User: The target is a three-helix bundle dimerization domain-containing protein from Arthrobacter.

Target sequence: MTGEDEARALVAVINNLSERFPEMPRPDIESVVAEEHGNLNGGPVRDYVPLLVEHAAKKRLTKLAAEVRVSGGLSSVLARKQPAVDNP

Starting nanobody, numbered sequentially: EVQLVESGGGLVQPGGSLRLSCAASGGGSFLDIIGWFRQAPGKEREFVAAIDSSSGTTAYADSVKGRFTISADNSKNTAYLQMNSLKPEDTAVYYCAKSDGNEFTDWGQGTLVTVSS

Predicted structure:
């Protein structure tokens, strides 16, 4: 799997999660996917990385969606504590 | 701890088909993410396919796309690999493995697939 193929697969992950969590703004889904993708860097086998990213992101978004239902607001729940990763 | 048992390997002619099974048992044997890997003689183990059984999301190595299909039956704690249009290059020991969400950590003993005239 090339880096271009991996990036395309991550876009598909974001699209699938957007369908599953329609109450979640797309930029917030993208942020969760990006964080989980960063956590899985370093292995030589890349073919299943997007699948692992989706699994982890889905688990996290499930918890966030439940908290949004209780608290009535998404952006306060995400708590943007991580430093920004450099954007090229 | 989970125990994984592969079955369905054997000898098949080029162009033939085979279905592998991976049954999970023991200690909380719920399948989340199951993968198939293979190792041919003298080669490193390579990824073949994976499935997230909770969502149905799949991933395939380029060498098997369009020929192999992974699936899961959660009621049986079993994953399957349908292998069609088999080639001699597919000859290998096939292993199933379970992921903890980060890496594949639990491995079966393997089942031999031989594709030969």
């Amino acid at each position: 799997m090339t880096g271009e193929d991996e990036a395309r697969a991550l876009v598909a992950v974001i699209n699938n999660l957007s369908e599953r969590f329609p109450e979640m703004p797309r930029p917030d889904i993208e942020s969760v996917v990006a964080e989980e993708h960063g956590n899985l860097n370093g292995g030589p086998v890349r073919d299943y990385v997007p699948l692992l990213v989706e699994h982890a992101a889905k688990k996290r978004l499930t918890k966030l969606a439940a908290e949004v239902r209780v608290s009535g607001g998404l952006s306060s729940v995400l708590a943007r504590k991580q430093p920004a990763v450099d954007n090229p | 701890e989970v125990q994984l048992v592969e079955s369905g390997g054997g000898l098949v002619q080029p162009g033939g088909s085979l279905r592998l099974s991976c049954a999970a048992s023991g200690g909380g044997s719920f399948l989340d993410i199951i993968g198939w890997f293979r190792q041919a003689p003298g080669k490193e183990r390579e990824f073949v396919a994976a499935i997230d059984s909770s969502s149905g999301t799949t991933a395939y190595a380029d060498s098997v796309k369009g020929r192999f299909t992974i699936s899961a039956d959660n009621s049986k704690n079993t994953a399957y690999l349908q292998m069609n249009s088999l080639k001699p290059e597919d000859t290998a020991v096939y292993y199933c493995a379970k992921s903890d969400g980060n890496e594949f950590t639990d491995w079966g003993q393997g089942t031999l697939v031989t594709v030969s005239s």

Model: Every structure and outcome here is computed, and none is confirmed by experiment.

User: The first trial changes the binder by T57S/S99R. Thr57 in CDR2 rests on target Leu51 and Glu54, hydrogen-bonding to the latter; Ser99 in CDR3 grazes target Leu52. Does the modelled complex tighten or loosen?

Model: It loosens. Arg99 reaches Leu52 and Ser57 keeps the hydrogen bond, but binder positions 57 and 33 both lose Leu51. That lost nonpolar contact may outweigh the gain.

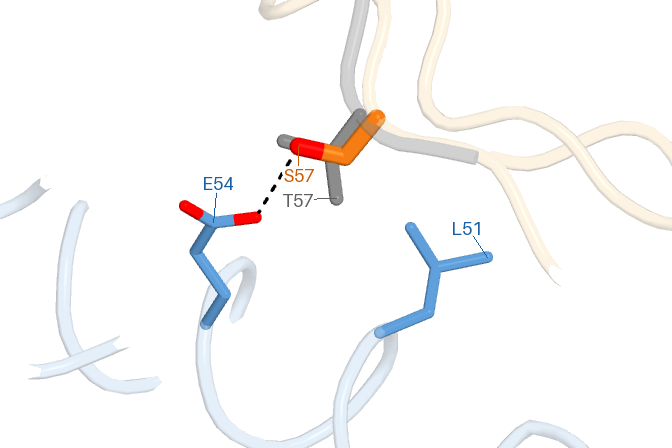
T57S near target Leu51 and Glu54, with the old side chain gray, the new orange and target residues blue. Here and below, any dashes link polar atoms that lie close in one sampled model; the description keeps to bonds found in a majority of the models.

User: Is predicted binding weaker or stronger with S99W alone, replacing that serine beside Leu52?

Model: Stronger. Trp99 lies against target Leu40 and Leu52, its broad ring probably covering greasy surface that serine leaves exposed. This becomes the template for further changes.

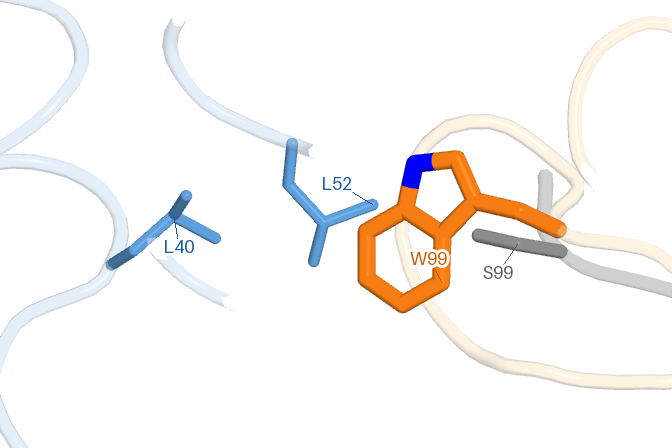
S99W with target Leu40 and Leu52.

User: Characterise the predicted effect of S54D/W99T. Ser54 in CDR2 hydrogen-bonds to target Lys58, and Trp99 covers the two leucines.

Model: Unfavourable. Asp54 forms salt bridges with target Arg20 and Lys58, and binder Asp52 and Asp100 gain polar contacts too, but Thr99 hardly reaches Leu52. The additions apparently cannot replace the ring.

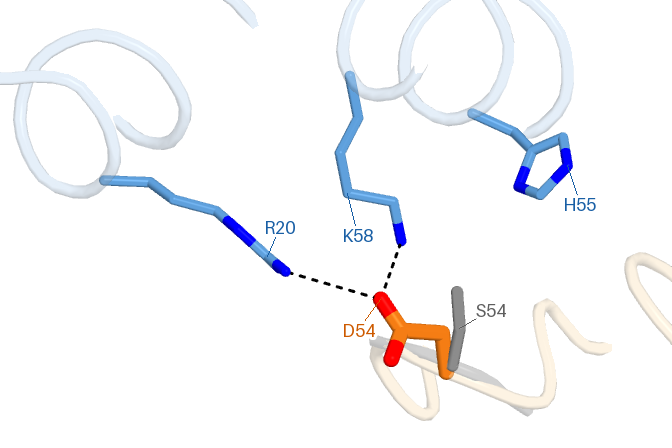
S54D with target Arg20, His55 and Lys58.

User: Does I33T/D52A tighten or loosen the model? Ile33 in CDR1 touches target Leu51, Leu52 and His55; Asp52 in CDR2 touches Leu51 and hydrogen-bonds to His55.

Model: It loosens greatly, leaving no reliable pose. Added polarity beside the leucines, the missing hydrogen bond, or both could be responsible.

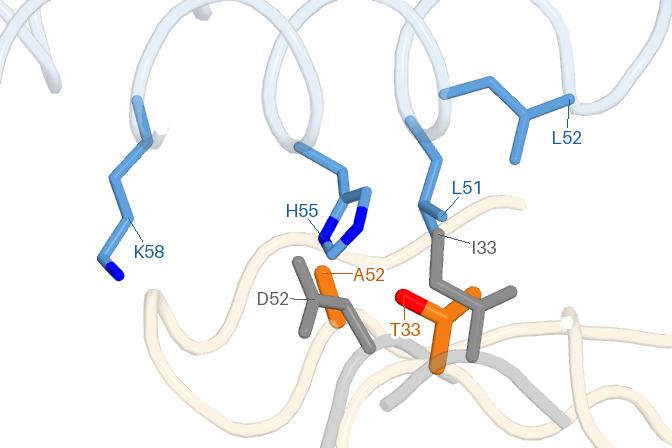
I33T/D52A with target Leu51, Leu52, His55 and Lys58.

User: Phe104 in CDR3 rests against target Tyr48. Weaker or stronger with F104E?

Model: Far weaker in the prediction, which finds no dependable placement. A charged carboxylate is probably a poor substitute for a nonpolar ring against tyrosine.

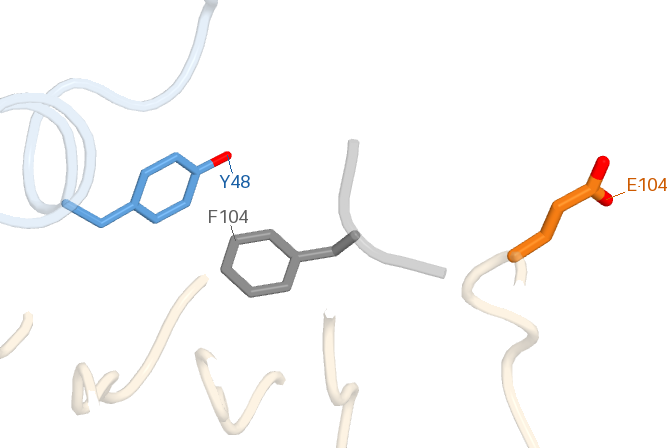
F104E, laid onto the earlier design's pose, with target Tyr48.

User: What about A50F/S54N/W99M? Ala50 in CDR2 brushes target Leu51, Ser54 bonds to Lys58, and Trp99 spans Leu40 and Leu52.

Model: Predicted binding suffers badly, and the pose is uncertain. Phenylalanine may crowd the interface while methionine covers less than tryptophan, but the three changes cannot be separated.

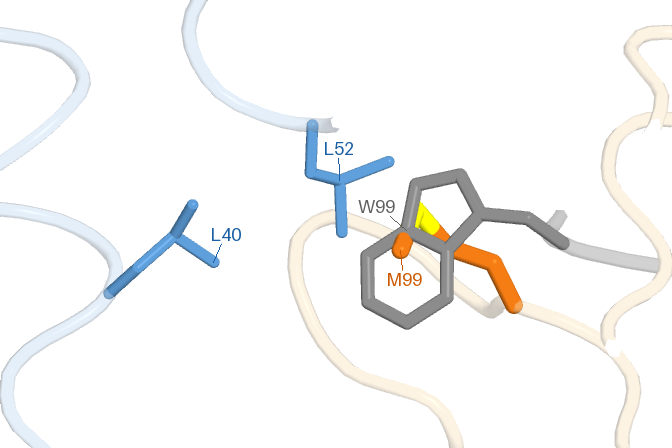
W99M with target Leu40 and Leu52.

User: Does L31E/S55T/T57N tighten or loosen the computed complex? Leu31 in CDR1 has no stable contact, Ser55 in CDR2 skims target Lys58, and Thr57 touches Leu51 and bonds to Glu54.

Model: It tightens, and all three enter the template. Asn57 keeps both contacts, Thr55 lightly meets target Arg20, Glu54 and Lys58, and Glu31 finds no steady partner. Binder Ser54 now hydrogen-bonds to target His55, so CDR2 may sit better, though no single change can take the credit.

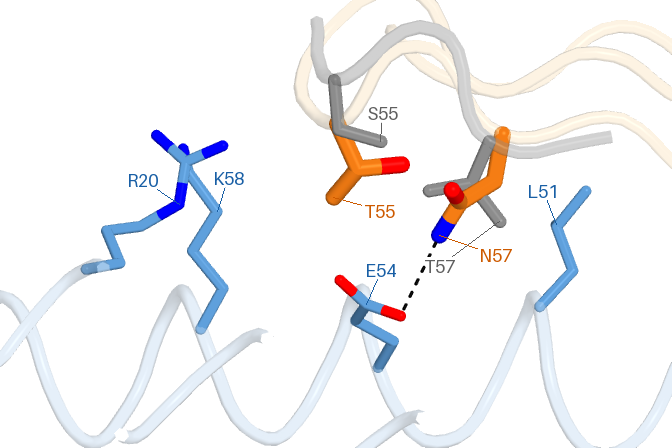
T57N and S55T with target Arg20, Leu51, Glu54 and Lys58.

User: Weaker or stronger with F104Y, at the ring touching target Tyr48?

Model: Much weaker, as modelled, with no trustworthy pose. Tyrosine adds only a hydroxyl, suggesting that this spot lacks room or a partner for a polar group.

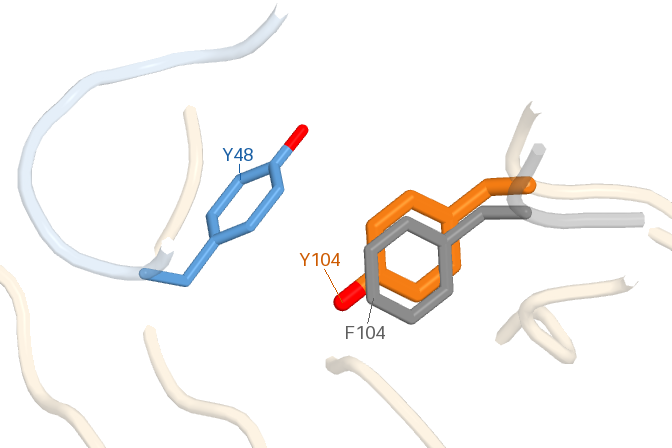
F104Y with target Tyr48.

User: Characterise I33F/F104M. Ile33 contacts target Leu51, Leu52 and His55, while Phe104 contacts Tyr48.

Model: Very unfavourable in the model. Phe33 adds Tyr48 and binder Thr55 settles against Lys58, but Met104 scarcely touches Tyr48. Binder Asp32 and Ser54 lose their links to His55, and Asp52 loses Leu51. Bulk at 33 may displace its neighbours, or the missing ring at 104 may dominate.

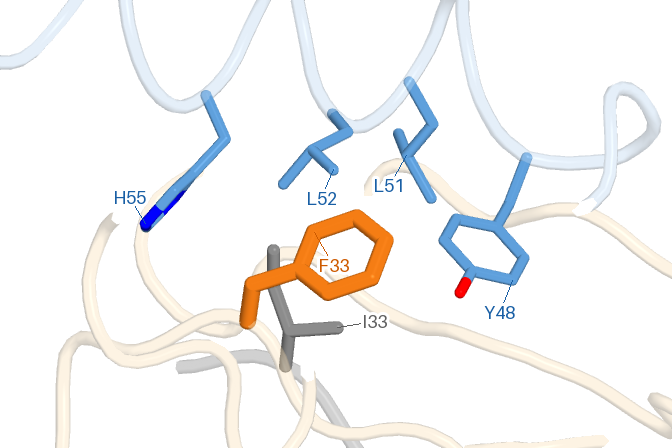
I33F with target Tyr48, Leu51, Leu52 and His55.

User: Does S54K tighten or loosen things? Ser54 currently hydrogen-bonds to target His55.

Model: The modelled complex loosens. Lys54 loses that bond and only grazes target Lys58, while binder Asp32 slips off His55. Positive charge is probably unwelcome near the target's Lys58 and Arg20.

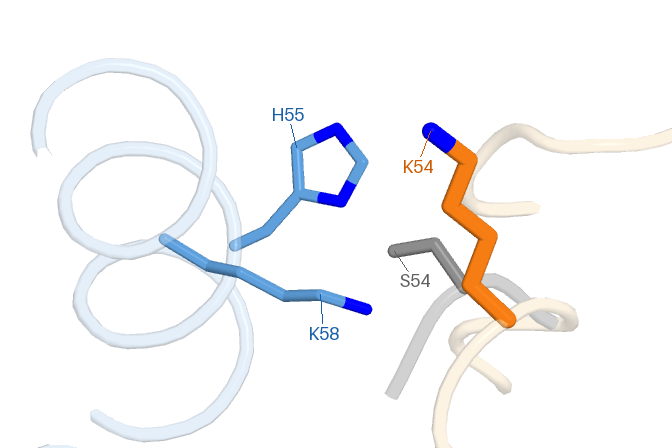
S54K with target His55 and Lys58.

User: Weaker or stronger with N57T/W99S? Asn57 meets target Leu51 and Glu54; Trp99 meets Leu40 and Leu52.

Model: Predicted to be weaker. Thr57 keeps both contacts, but Ser99 loses Leu40 and nearly all of Leu52. Binder Thr55 gains Lys58, while Asp32 and Ser54 let go of His55. Removing tryptophan is the likelier cause, given its earlier benefit alone.

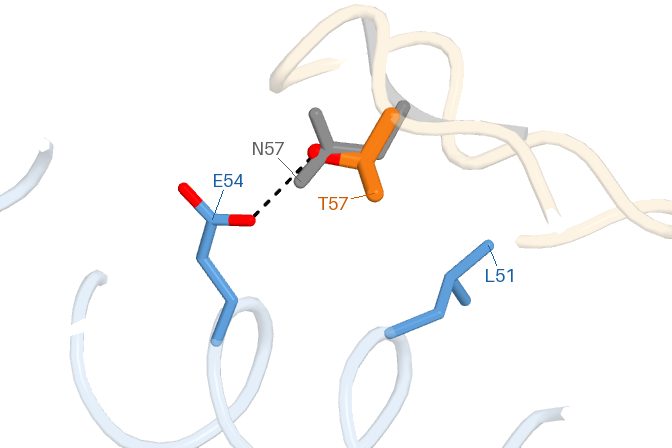
N57T with target Leu51 and Glu54.

User: How does D52M/T55K affect binding? Asp52 touches target Leu51 and bonds to His55; Thr55 brushes Arg20, Glu54 and Lys58.

Model: The prediction is strongly unfavourable, with no credible pose. Methionine cannot reproduce aspartate's hydrogen bond, and lysine brings positive charge near two basic residues; either could matter.

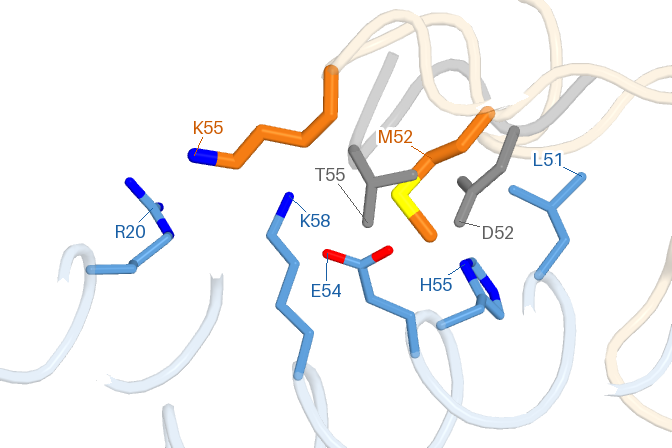
D52M/T55K with target Arg20, Leu51, Glu54, His55 and Lys58.

User: Does F30S/I33V tighten or loosen the model? Phe30 in CDR1 has no lasting contact, and Ile33 sits on target Leu51, Leu52 and His55.

Model: It tightens, and both join the template. Val33 keeps all three partners, while Ser30 has none. Binder Thr55 gains Lys58 and Asp32 loses His55. These contacts do not clearly explain the improvement.

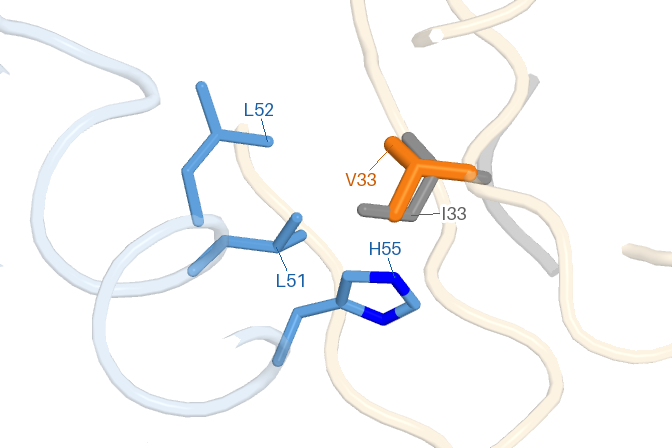
I33V with target Leu51, Leu52 and His55.

User: Weaker or stronger with V33A/W99M? Val33 holds those same three target residues, and Trp99 holds Leu40 and Leu52.

Model: Far weaker, by prediction. Ala33 only skims Leu51 and His55, and Met99 touches Leu52 and His55 but misses Leu40. Shrinking both side chains probably leaves the leucine patch underfilled.

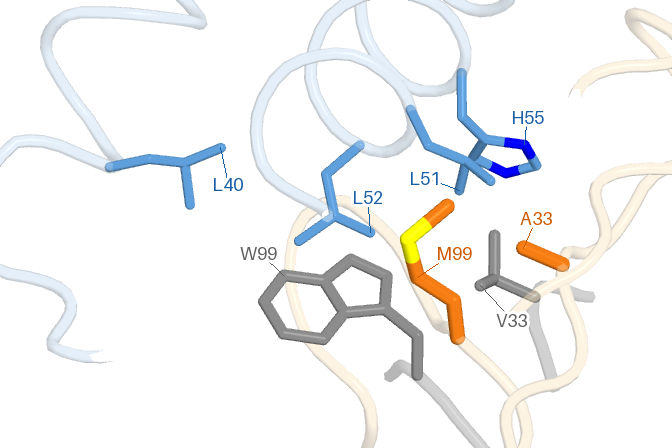
W99M/V33A with target Leu40, Leu51, Leu52 and His55.

User: Characterise S54D alone, replacing the serine bonded to target His55.

Model: About neutral for predicted binding, so the template keeps serine. Asp54 lies against target Lys58 and forms a salt bridge, seemingly an even trade for the hydrogen bond. This also points to W99T as the problem in the earlier pairing.

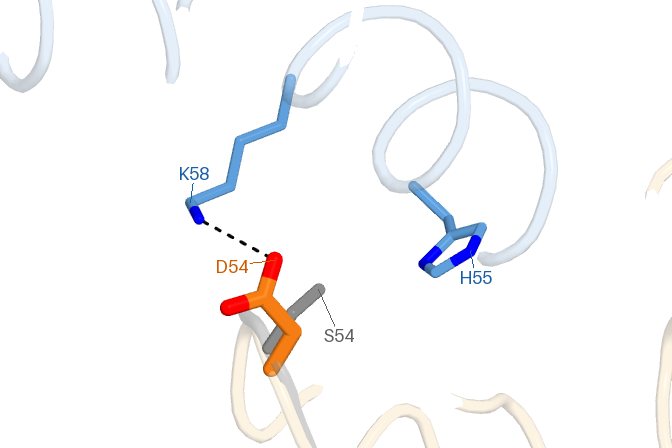
S54D with target His55 and Lys58.

User: Does V33S/S54T/F104H tighten or loosen the complex? Val33 contacts target Leu51, Leu52 and His55, Ser54 bonds to His55, and Phe104 meets Tyr48.

Model: It loosens sharply in the model, and no convincing pose emerges. Two nonpolar contacts turn polar at once, a plausible cause, though each change's share is unknown.

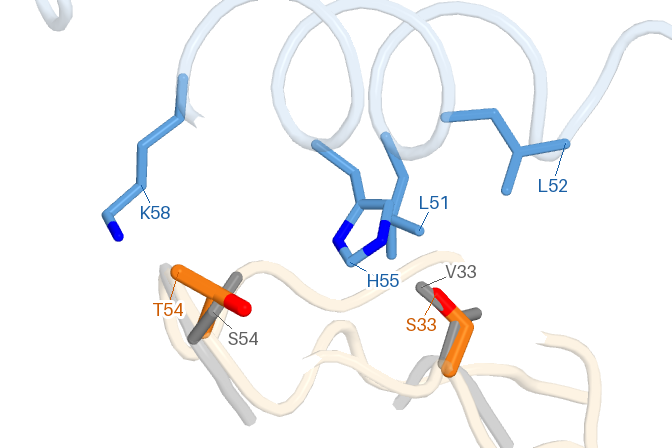
V33S and S54T, laid onto the earlier design's pose, with target Leu51, Leu52, His55 and Lys58.

User: Which design is best overall?

Model: The one carrying F30S/L31E/I33V/S55T/T57N/S99W, which has a confidently modelled interface and is predicted to bind far better than the start.

Final sequence: EVQLVESGGGLVQPGGSLRLSCAASGGGSSEDVIGWFRQAPGKEREFVAAIDSSTGNTAYADSVKGRFTISADNSKNTAYLQMNSLKPEDTAVYYCAKWDGNEFTDWGQGTLVTVSS

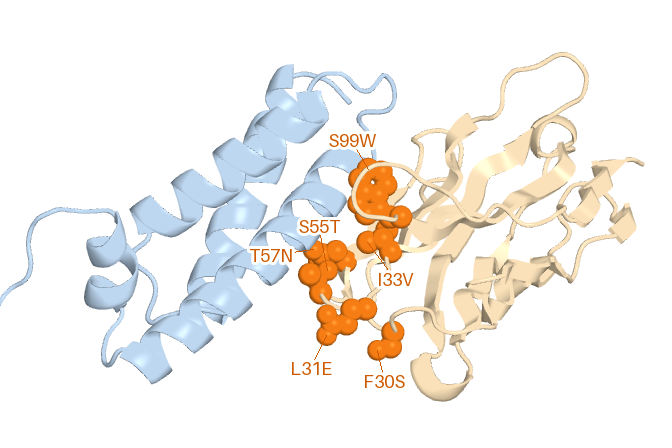
The whole final complex, with the target pale blue, the binder pale orange and side chains that differ from the start as orange spheres.

User: What does this target want from a binder?

Model: The predictions favor nonpolar cover for its helical leucines and Tyr48. That means tryptophan at binder position 99 over Leu40 and Leu52, valine or isoleucine at 33 against Leu51, Leu52 and His55, and phenylalanine at 104 on Tyr48. Binder Phe37, Phe47 and Ala59 also surround that tyrosine but go untested.

In CDR2, they favor compact polar side chains: Asp52 bonding to target His55, Asn57 to Glu54, Thr55 resting on Lys58, and serine or aspartate at 54.

They argue against lysine near target Lys58, replacing binder Phe104 even with tyrosine, and giving up Trp99 for extra salt bridges. Designs that lose Asp52, or make position 33 tiny, polar or aromatic, also fare poorly, though always with other changes alongside.